Biochemist: The target is a carboxypeptidase-like regulatory domain-containing protein from Fulvivirga.

Target sequence: MISSFAVSHKNSYPKAADLSDGSRICLAKTEFMSISGIVISGNGIPLGHASILSPDHDQVTSTSLTGQFSITAPVNGLLEVSCQGHKTMTVTINHSSFLLIMLQPDGL

Starting minibinder: SPLKEMAEQVKQFASIVFNRILNLYKNGETEEKVLERAELSLEALKEVLKKMEKEIEEEEDEEEKEEAEEMLKKAQKDYKGSMKLFKKLKSQ

Predicted complex (target, then binder):
């Protein structure tokens, strides 16, 4: 969410908003997109019931039997992808509308 | 580039699926649960190939497009081979 803004004495914000002397403060605009994707295991088997979390948007969805998912998230946000028996993975969206995600099994 | 990264992932996915199904075929695997997982892998790969085709059509950089098309061709060959082996495996 982009906040209307007037303040230069907050230092908990992301870097860009608070620095230049005498400069206007730029309001960051959060842009959202629909992301689809497929989650597979390292052996090529799609992972059903995997959890996809957008922590910045507090949204969660799960994959179908073919490993397919769809979620709305910030264009430069992160997705946290987890599935029982596999290592959790963090993926950067980076304006990609489709993600192929390969999770590695837990263990050695 | 995003298209090249996707194409490499898709090529790798297709190869993994092909090698797995080839091994199942060589071993004469008939367990229902294993065959169901192989079928799900093929369905997922089919969807990924469709997505890659669309991304290639939308790509404006001719060099990127050419590289991705080459990888798509290899992935499609593996997919077709996987489908053929899977059908043989189911008919055993």
């Amino acid at each position: 969410m982009i906040s209307s803004f007037a303040v230069s004495h907050k230092n908990s914000y992301p870097k860009a908003a608070d620095l230049s002397d005498g400069s206007r403060i730029c309001l960051a605009k959060t842009e959202f997109m629909s992301i689809s994707g497929i989650v597979i295991s390292g052996n090529g088997i799609p992972l059903g019931h995997a959890s996809i979390l957008s922590p910045d948007h507090d949204q969660v969805t799960s994959t179908s039997l073919t490993g397919q998912f769809s979620i709305t998230a910030p264009v430069n946000g992160l997705l946290e992808v987890s599935c029982q028996g596999h290592k959790t993975m963090t993926v950067t969206i980076n304006h990609s509308s489709f993600l192929l995600i390969m999770l590695q099994p837990d263990g050695l | 580039s995003p298209l090249k990264e996707m194409a490499e992932q898709v090529k790798q996915f297709a190869s993994i699926v092909f090698n797995r199904i080839l091994n199942l075929y060589k071993n004469g695997e008939t367990e229902e649960k294993v065959l169901e997982r192989a079928e799900l892998s093929l369905e997922a790969l089919k969807e990924v190939l469709k997505k890659m085709e669309k991304e290639i059509e939308e790509e404006e950089d001719e060099e990127e497009k050419e590289e991705a098309e080459e990888m798509l061709k290899k992935a499609q060959k593996d997919y077709k081979g996987s489908m053929k082996l899977f059908k043989k495996l189911k008919s055993q």

Structural biologist: Every structure and binding outcome here is computed; none is measured.

Biochemist: The first trial makes Glu43Leu, Ala44Tyr and Glu47Trp in the binder's second helix. Ala44 rests on the target's Pro46, while the glutamates graze its Thr66, Ile38 and Gln68. Which binds more strongly, variant or starting design?

Structural biologist: The starting design, by a wide predicted margin, so it remains our template. The variant finds no reliable placement, perhaps because the large rings cannot fit.

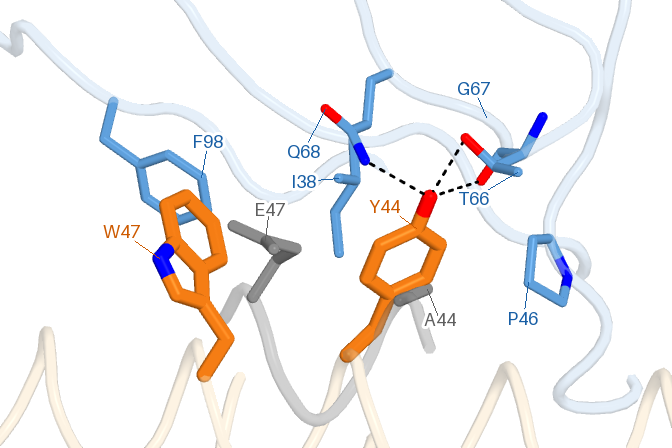
Ala44Tyr and Glu47Trp near target Ile38, Pro46 and Gln68, with old side chains gray, new ones orange and target residues blue. These views use one predicted model apiece and draw its polar contacts as dashes; only those that persist from model to model count as bonds in the text.

Biochemist: Tell me if Met6Gln, in the first helix, with Val48Ala, in the second, compromises binding. Both old residues touch the target's Phe98, and Val48 also meets its Ile38.

Structural biologist: It strengthens predicted binding, and this becomes the template. Gln6 hydrogen-bonds to the target's Ser96 and Phe98 backbone. Ala48 makes little contact, possibly letting the helix settle, since binder Glu55 now bonds to target Ser97. Neither substitution earns the credit alone.

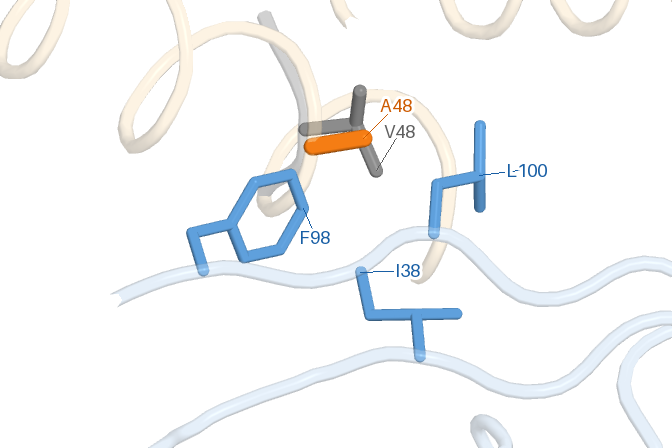
Val48Ala beside target Ile38, Phe98 and Leu100.

Biochemist: Do Gln6Arg and Ala44Ser cost us anything? Gln6 has those hydrogen bonds, and Ala44 lies against target Pro46 and Thr66.

Structural biologist: Predicted binding holds, and the template stays. Ser44 adds a hydrogen bond to the target's Thr66 backbone, while Arg6 keeps the Ser96 bond but loses the one to Phe98. Gains and losses may cancel.

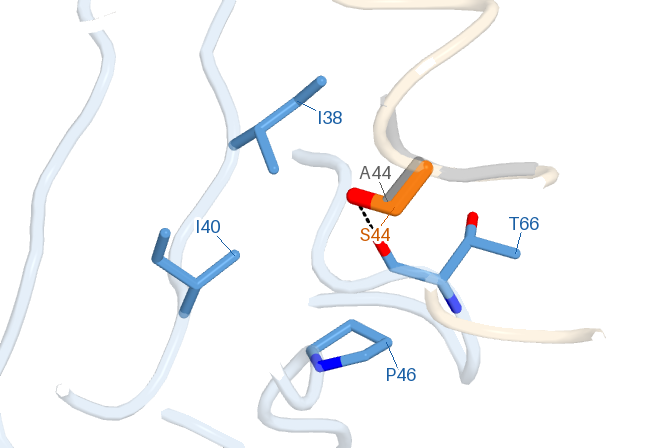
Ala44Ser near target Pro46 and Thr66.

Biochemist: With Leu40Tyr, Lys51Asp and Glu55Gln along the second helix, is the binder less sticky? Leu40 touches target Pro46 and Leu65, the other two touch Phe98, and Glu55 bonds to Ser97.

Structural biologist: Far less sticky, by prediction. Tyr40 additionally reaches the target's Thr66, but Gln55 loses the Ser97 bond. That loss may contribute, as may putting aspartate's charge against a hydrophobic ring.

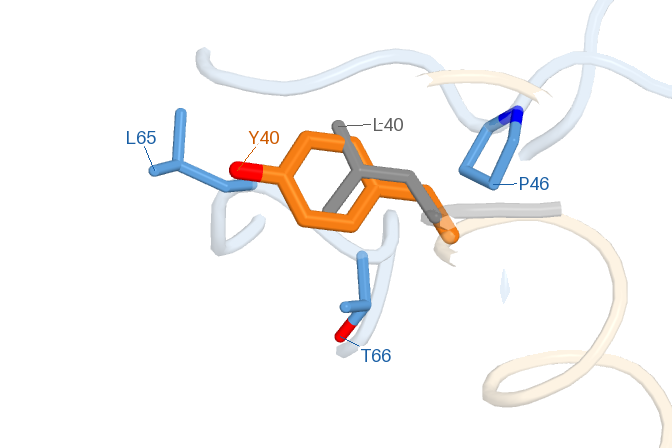
Leu40Tyr beside target Pro46, Leu65 and Thr66.

Biochemist: Are Gln9Phe and Val10His harmful or helpful? Both first-helix residues only brush the target's Leu100.

Structural biologist: Very harmful in the model. Both rings contact Leu100, but binder Gln6 loses its bond to the target's Phe98 backbone. Their bulk may displace the helix.

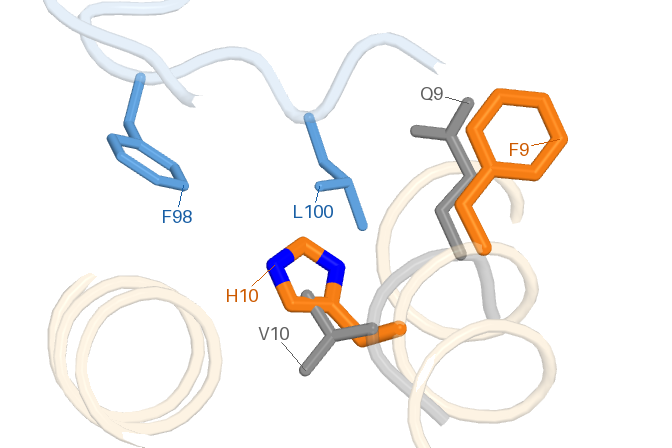
Gln9Phe and Val10His near target Phe98 and Leu100.

Biochemist: Would Gln12Ala and Val17Leu be worth keeping? These first-helix residues lightly touch target Met102 and Gly44, respectively.

Structural biologist: No, predicted binding declines. Neither replacement holds a target contact, and binder Leu40 leaves target Pro46, suggesting a small shift in fit.

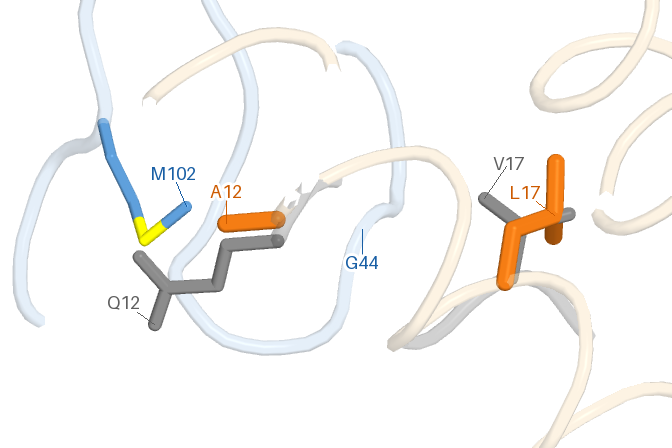
Gln12Ala and Val17Leu with target Met102 and Gly44.

Biochemist: Rank Gln9Leu, Lys51Gly and Glu58Lys against the template. Gln9 skims target Leu100, Lys51 leans on Phe98, and Glu58, in the second helix, has no lasting partner.

Structural biologist: The variant is predicted to be stronger and becomes the template. Leu9 nestles against the target's Leu100 and Met102, a plausible hydrophobic match. Lys58 hydrogen-bonds to its Ser97, Gly51 largely releases Phe98, and binder Gln6 now bonds to the Leu100 backbone. The substitutions' shares cannot be separated.

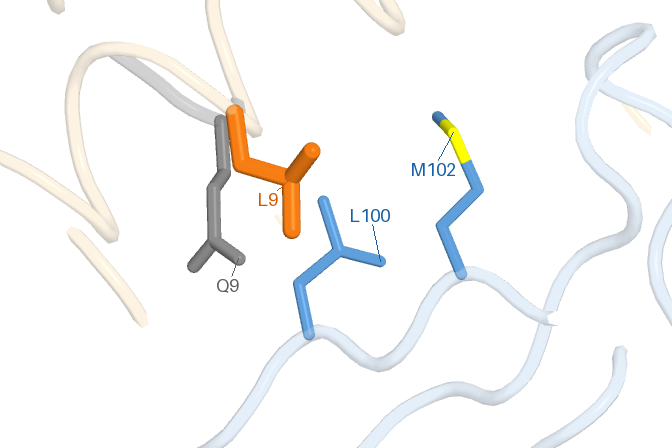
Gln9Leu beside target Leu100 and Met102.

Biochemist: Do Phe13Arg and Glu43Ser compromise binding? Phe13, in the first helix, sits against target Ile40, Gly44 and Leu100; Glu43 grazes Thr66.

Structural biologist: Yes, severely in the prediction. Arg13 bonds to the target's Gly42 and Asn43 backbone but abandons Leu100, while Ser43 remains peripheral. A charged group probably replaces the ring poorly on this hydrophobic patch.

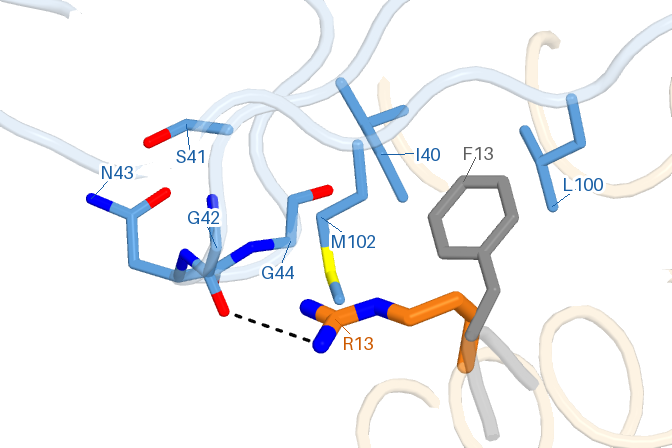
Phe13Arg among target Ile40, Gly42, Asn43, Leu100 and Met102.

Biochemist: Is there a cost to Pro2Leu, Ala44Trp and Glu47Asn? Pro2, at the first helix's start, brushes target Asn94; Ala44 meets Pro46, and Glu47 meets Gln68.

Structural biologist: A large predicted loss, with no dependable bound arrangement. As with tyrosine earlier, I suspect crowding at binder position 44.

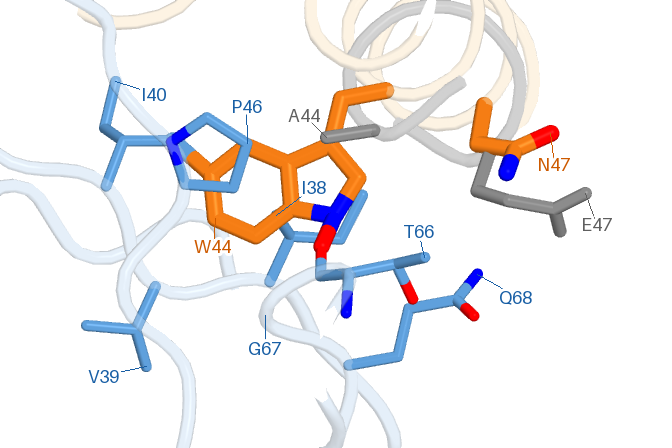
Ala44Trp and Glu47Asn near target Pro46, Thr66 and Gln68.

Biochemist: Do Arg20Lys, Ser41Thr and Glu55Leu make it less sticky? Arg20, in the first helix, and Ser41, in the second, bond to the backbone of target Asn43 and Gly44, respectively. Glu55 lies along Ser96, Ser97 and Phe98, bonding to the latter two.

Structural biologist: It is predicted to be equally sticky, so the template stays. Lys20 preserves its bond, and Thr41 touches target Pro46 instead. Leu55 still contacts the target's Ser96 and Phe98, so nonpolar packing may offset the lost hydrogen bonds.

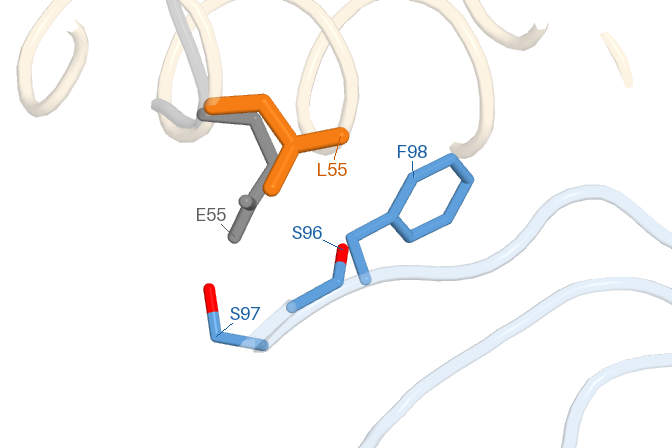
Glu55Leu beside target Ser96, Ser97 and Phe98.

Biochemist: Are Glu69Gln and Asp78Tyr harmful or helpful? Both third-helix residues are clear of the target.

Structural biologist: Roughly neutral in the model, and not adopted. Their replacements make no steady contact either, which likely explains it.

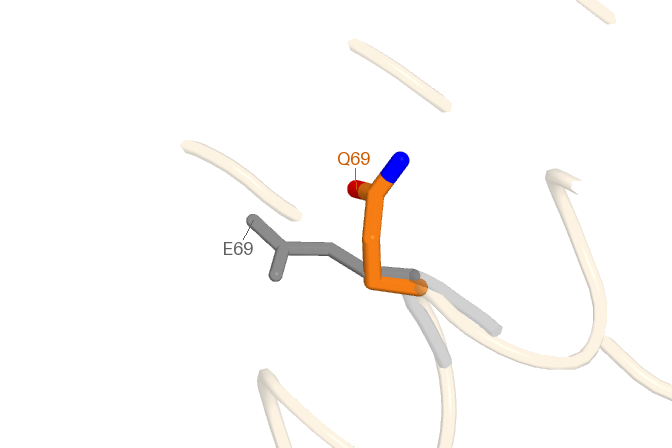
Glu69Gln, with no target residue close enough to draw.

Biochemist: Would Ala44Phe with Glu55Leu be worth keeping? Ala44 touches target Pro46, and Glu55 holds the Ser96 to Phe98 stretch.

Structural biologist: No, predicted binding falls sharply. Phe44 reaches target Thr66, Leu55 retains only Ser96, and binder Leu9 and Val10 lose target Leu100. Since Leu55 is tolerated in another combination, the ring probably wedges the partners apart.

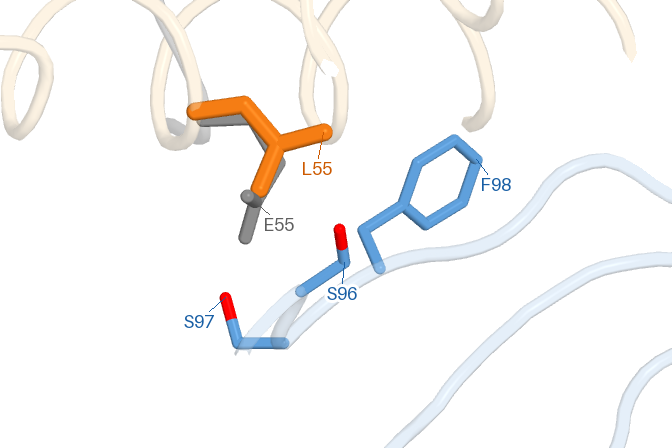
Glu55Leu with target Ser96, Ser97 and Phe98.

Biochemist: Which is stronger, the template or Leu9Tyr, Ile16Val and Glu55Gln? Leu9 contacts target Leu100 and Met102, first-helix Ile16 contacts Asn43, and Glu55 bonds to Ser97 and Phe98.

Structural biologist: The template is predicted to bind more strongly. Val16 keeps its partner, but Tyr9 trades the target's Met102 for Phe5, and Gln55 keeps only the Phe98 backbone bond. Glutamine may supply neither glutamate's bonding nor leucine's packing.

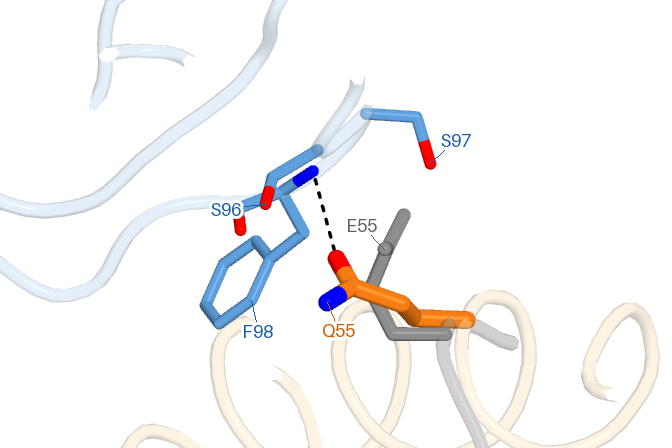
Glu55Gln near target Ser96, Ser97 and Phe98.

Biochemist: Tell me if Lys4Leu, Val34Thr and Met52Gln compromise binding. First-helix Lys4 and second-helix Val34 lack target partners; Met52, also in the second, skims target Phe98.

Structural biologist: Predicted binding is intact, and the template stays. The replacements are just as peripheral, so presumably little is at stake.

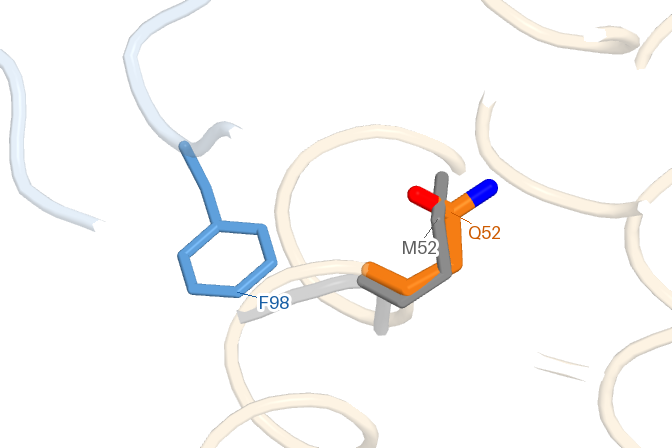
Met52Gln near target Phe98.

Biochemist: Do Glu43Arg and Ala44Glu cost anything? Glu43 grazes target Thr66, and Ala44 rests on Pro46.

Structural biologist: No predicted cost or gain, so we keep the template. Arg43 loses contact, while Glu44 touches the target's Ile38, Pro46 and Thr66 and bonds to Gln68. A flexible chain apparently fits where rigid rings do not.

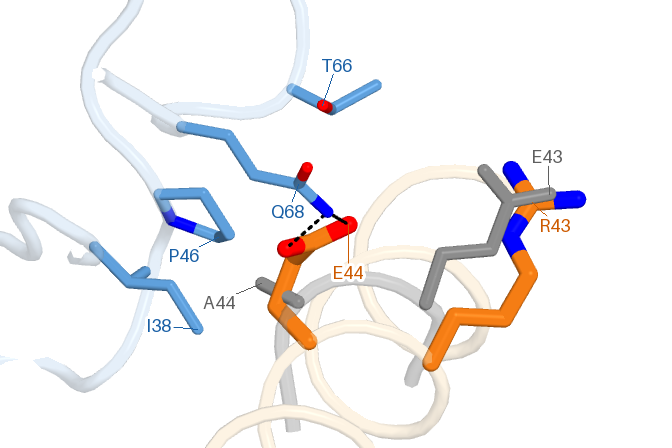
Ala44Glu and Glu43Arg with target Ile38, Pro46, Thr66 and Gln68.

Biochemist: Is the binder less sticky with Leu9Val and Arg20Tyr? Leu9 spans target Leu100 and Met102, and Arg20 bonds to the Asn43 backbone.

Structural biologist: Yes, less sticky by prediction. The shorter Val9 misses Met102, and Tyr20 loses the bond that lysine preserves. Either could be responsible.

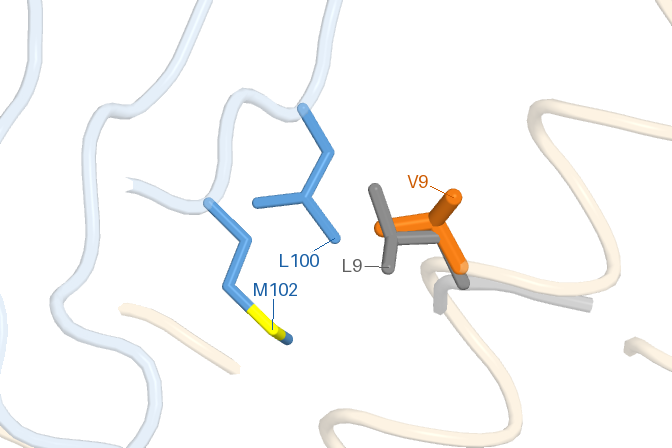
Leu9Val beside target Leu100 and Met102.

Biochemist: Are Gln6Phe and Glu47Met harmful or helpful? Gln6 touches target Leu99 and Leu100, bonding to the latter's backbone; Glu47 touches Gln68.

Structural biologist: Harmful, as modelled. Phe6 contacts the target's Phe98 and Leu100, but its ring cannot make that hydrogen bond, a likely cost. Met47 makes only glancing contacts, and binder Glu55 loosens its hold.

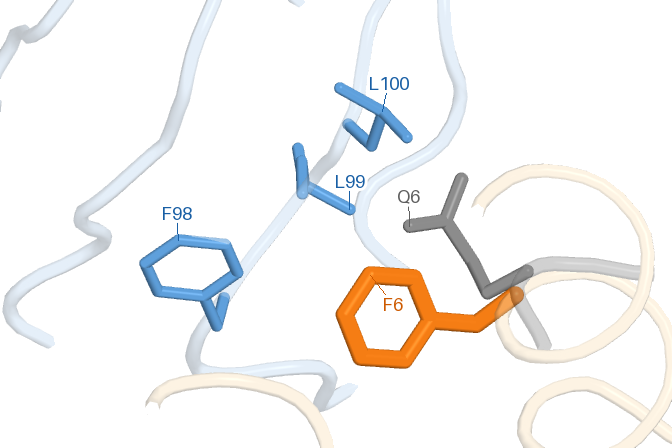
Gln6Phe near target Phe98, Leu99 and Leu100.

Biochemist: Would Gln6Met, Leu9Trp and Glu47Ser be worth keeping? Gln6 bonds to target Leu100, Leu9 covers Leu100 and Met102, and Glu47 meets Gln68.

Structural biologist: No, predicted binding drops steeply. Ser47 bonds to the target's Gln68, but Met6 merely brushes Phe98 and Trp9 keeps only Met102. Losing both holds on Leu100 probably outweighs the new bond.

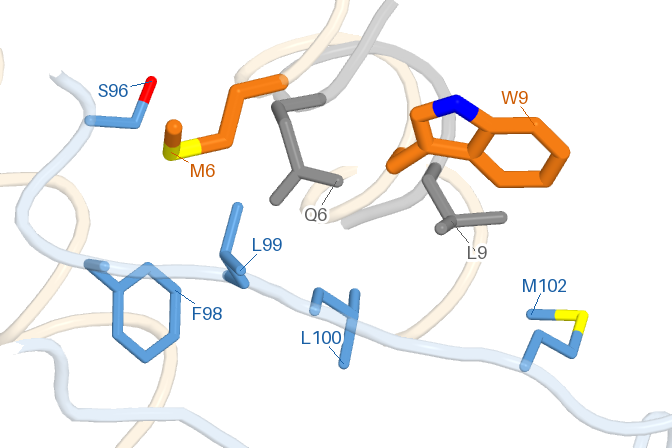
Gln6Met and Leu9Trp near target Phe98, Leu100 and Met102.

Biochemist: Which design is best overall?

Structural biologist: The template carrying Met6Gln, Gln9Leu, Val48Ala, Lys51Gly and Glu58Lys. It is predicted to bind far better than the start, with a confidently modelled interface.

Final sequence: SPLKEQAELVKQFASIVFNRILNLYKNGETEEKVLERAELSLEALKEALKGMEKEIEKEEDEEEKEEAEEMLKKAQKDYKGSMKLFKKLKSQ

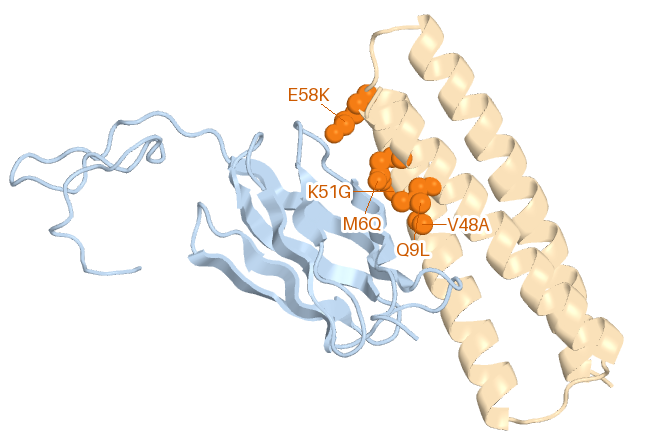
The final complex, with target pale blue, binder pale orange and side chains that differ from the start as orange spheres.

Biochemist: So what does this target want from a binder?

Structural biologist: The predictions favor hydrophobic cover with hydrogen bonds around it, though grouped substitutions make each assignment tentative. On the binder's first helix, Leu9, Val10 and Phe13 cover the target's strand residues Ile40, Leu100 and Met102. Position 6 suits a hydrogen-bonding side chain such as glutamine, and position 20 an arginine or lysine reaching the target's Asn43 backbone.

On the second helix, they favor a small or flexible residue at 44, facing target Pro46, and the best design has small residues at 48 and 51. Glu55 and Lys58 engage the target's Ser97, although leucine can serve at 55.

They argue against aromatic rings at binder positions 6, 9 and 44, arginine at 13 and glutamine at 55. Extra contacts bring little when they displace those already holding the two helices in place.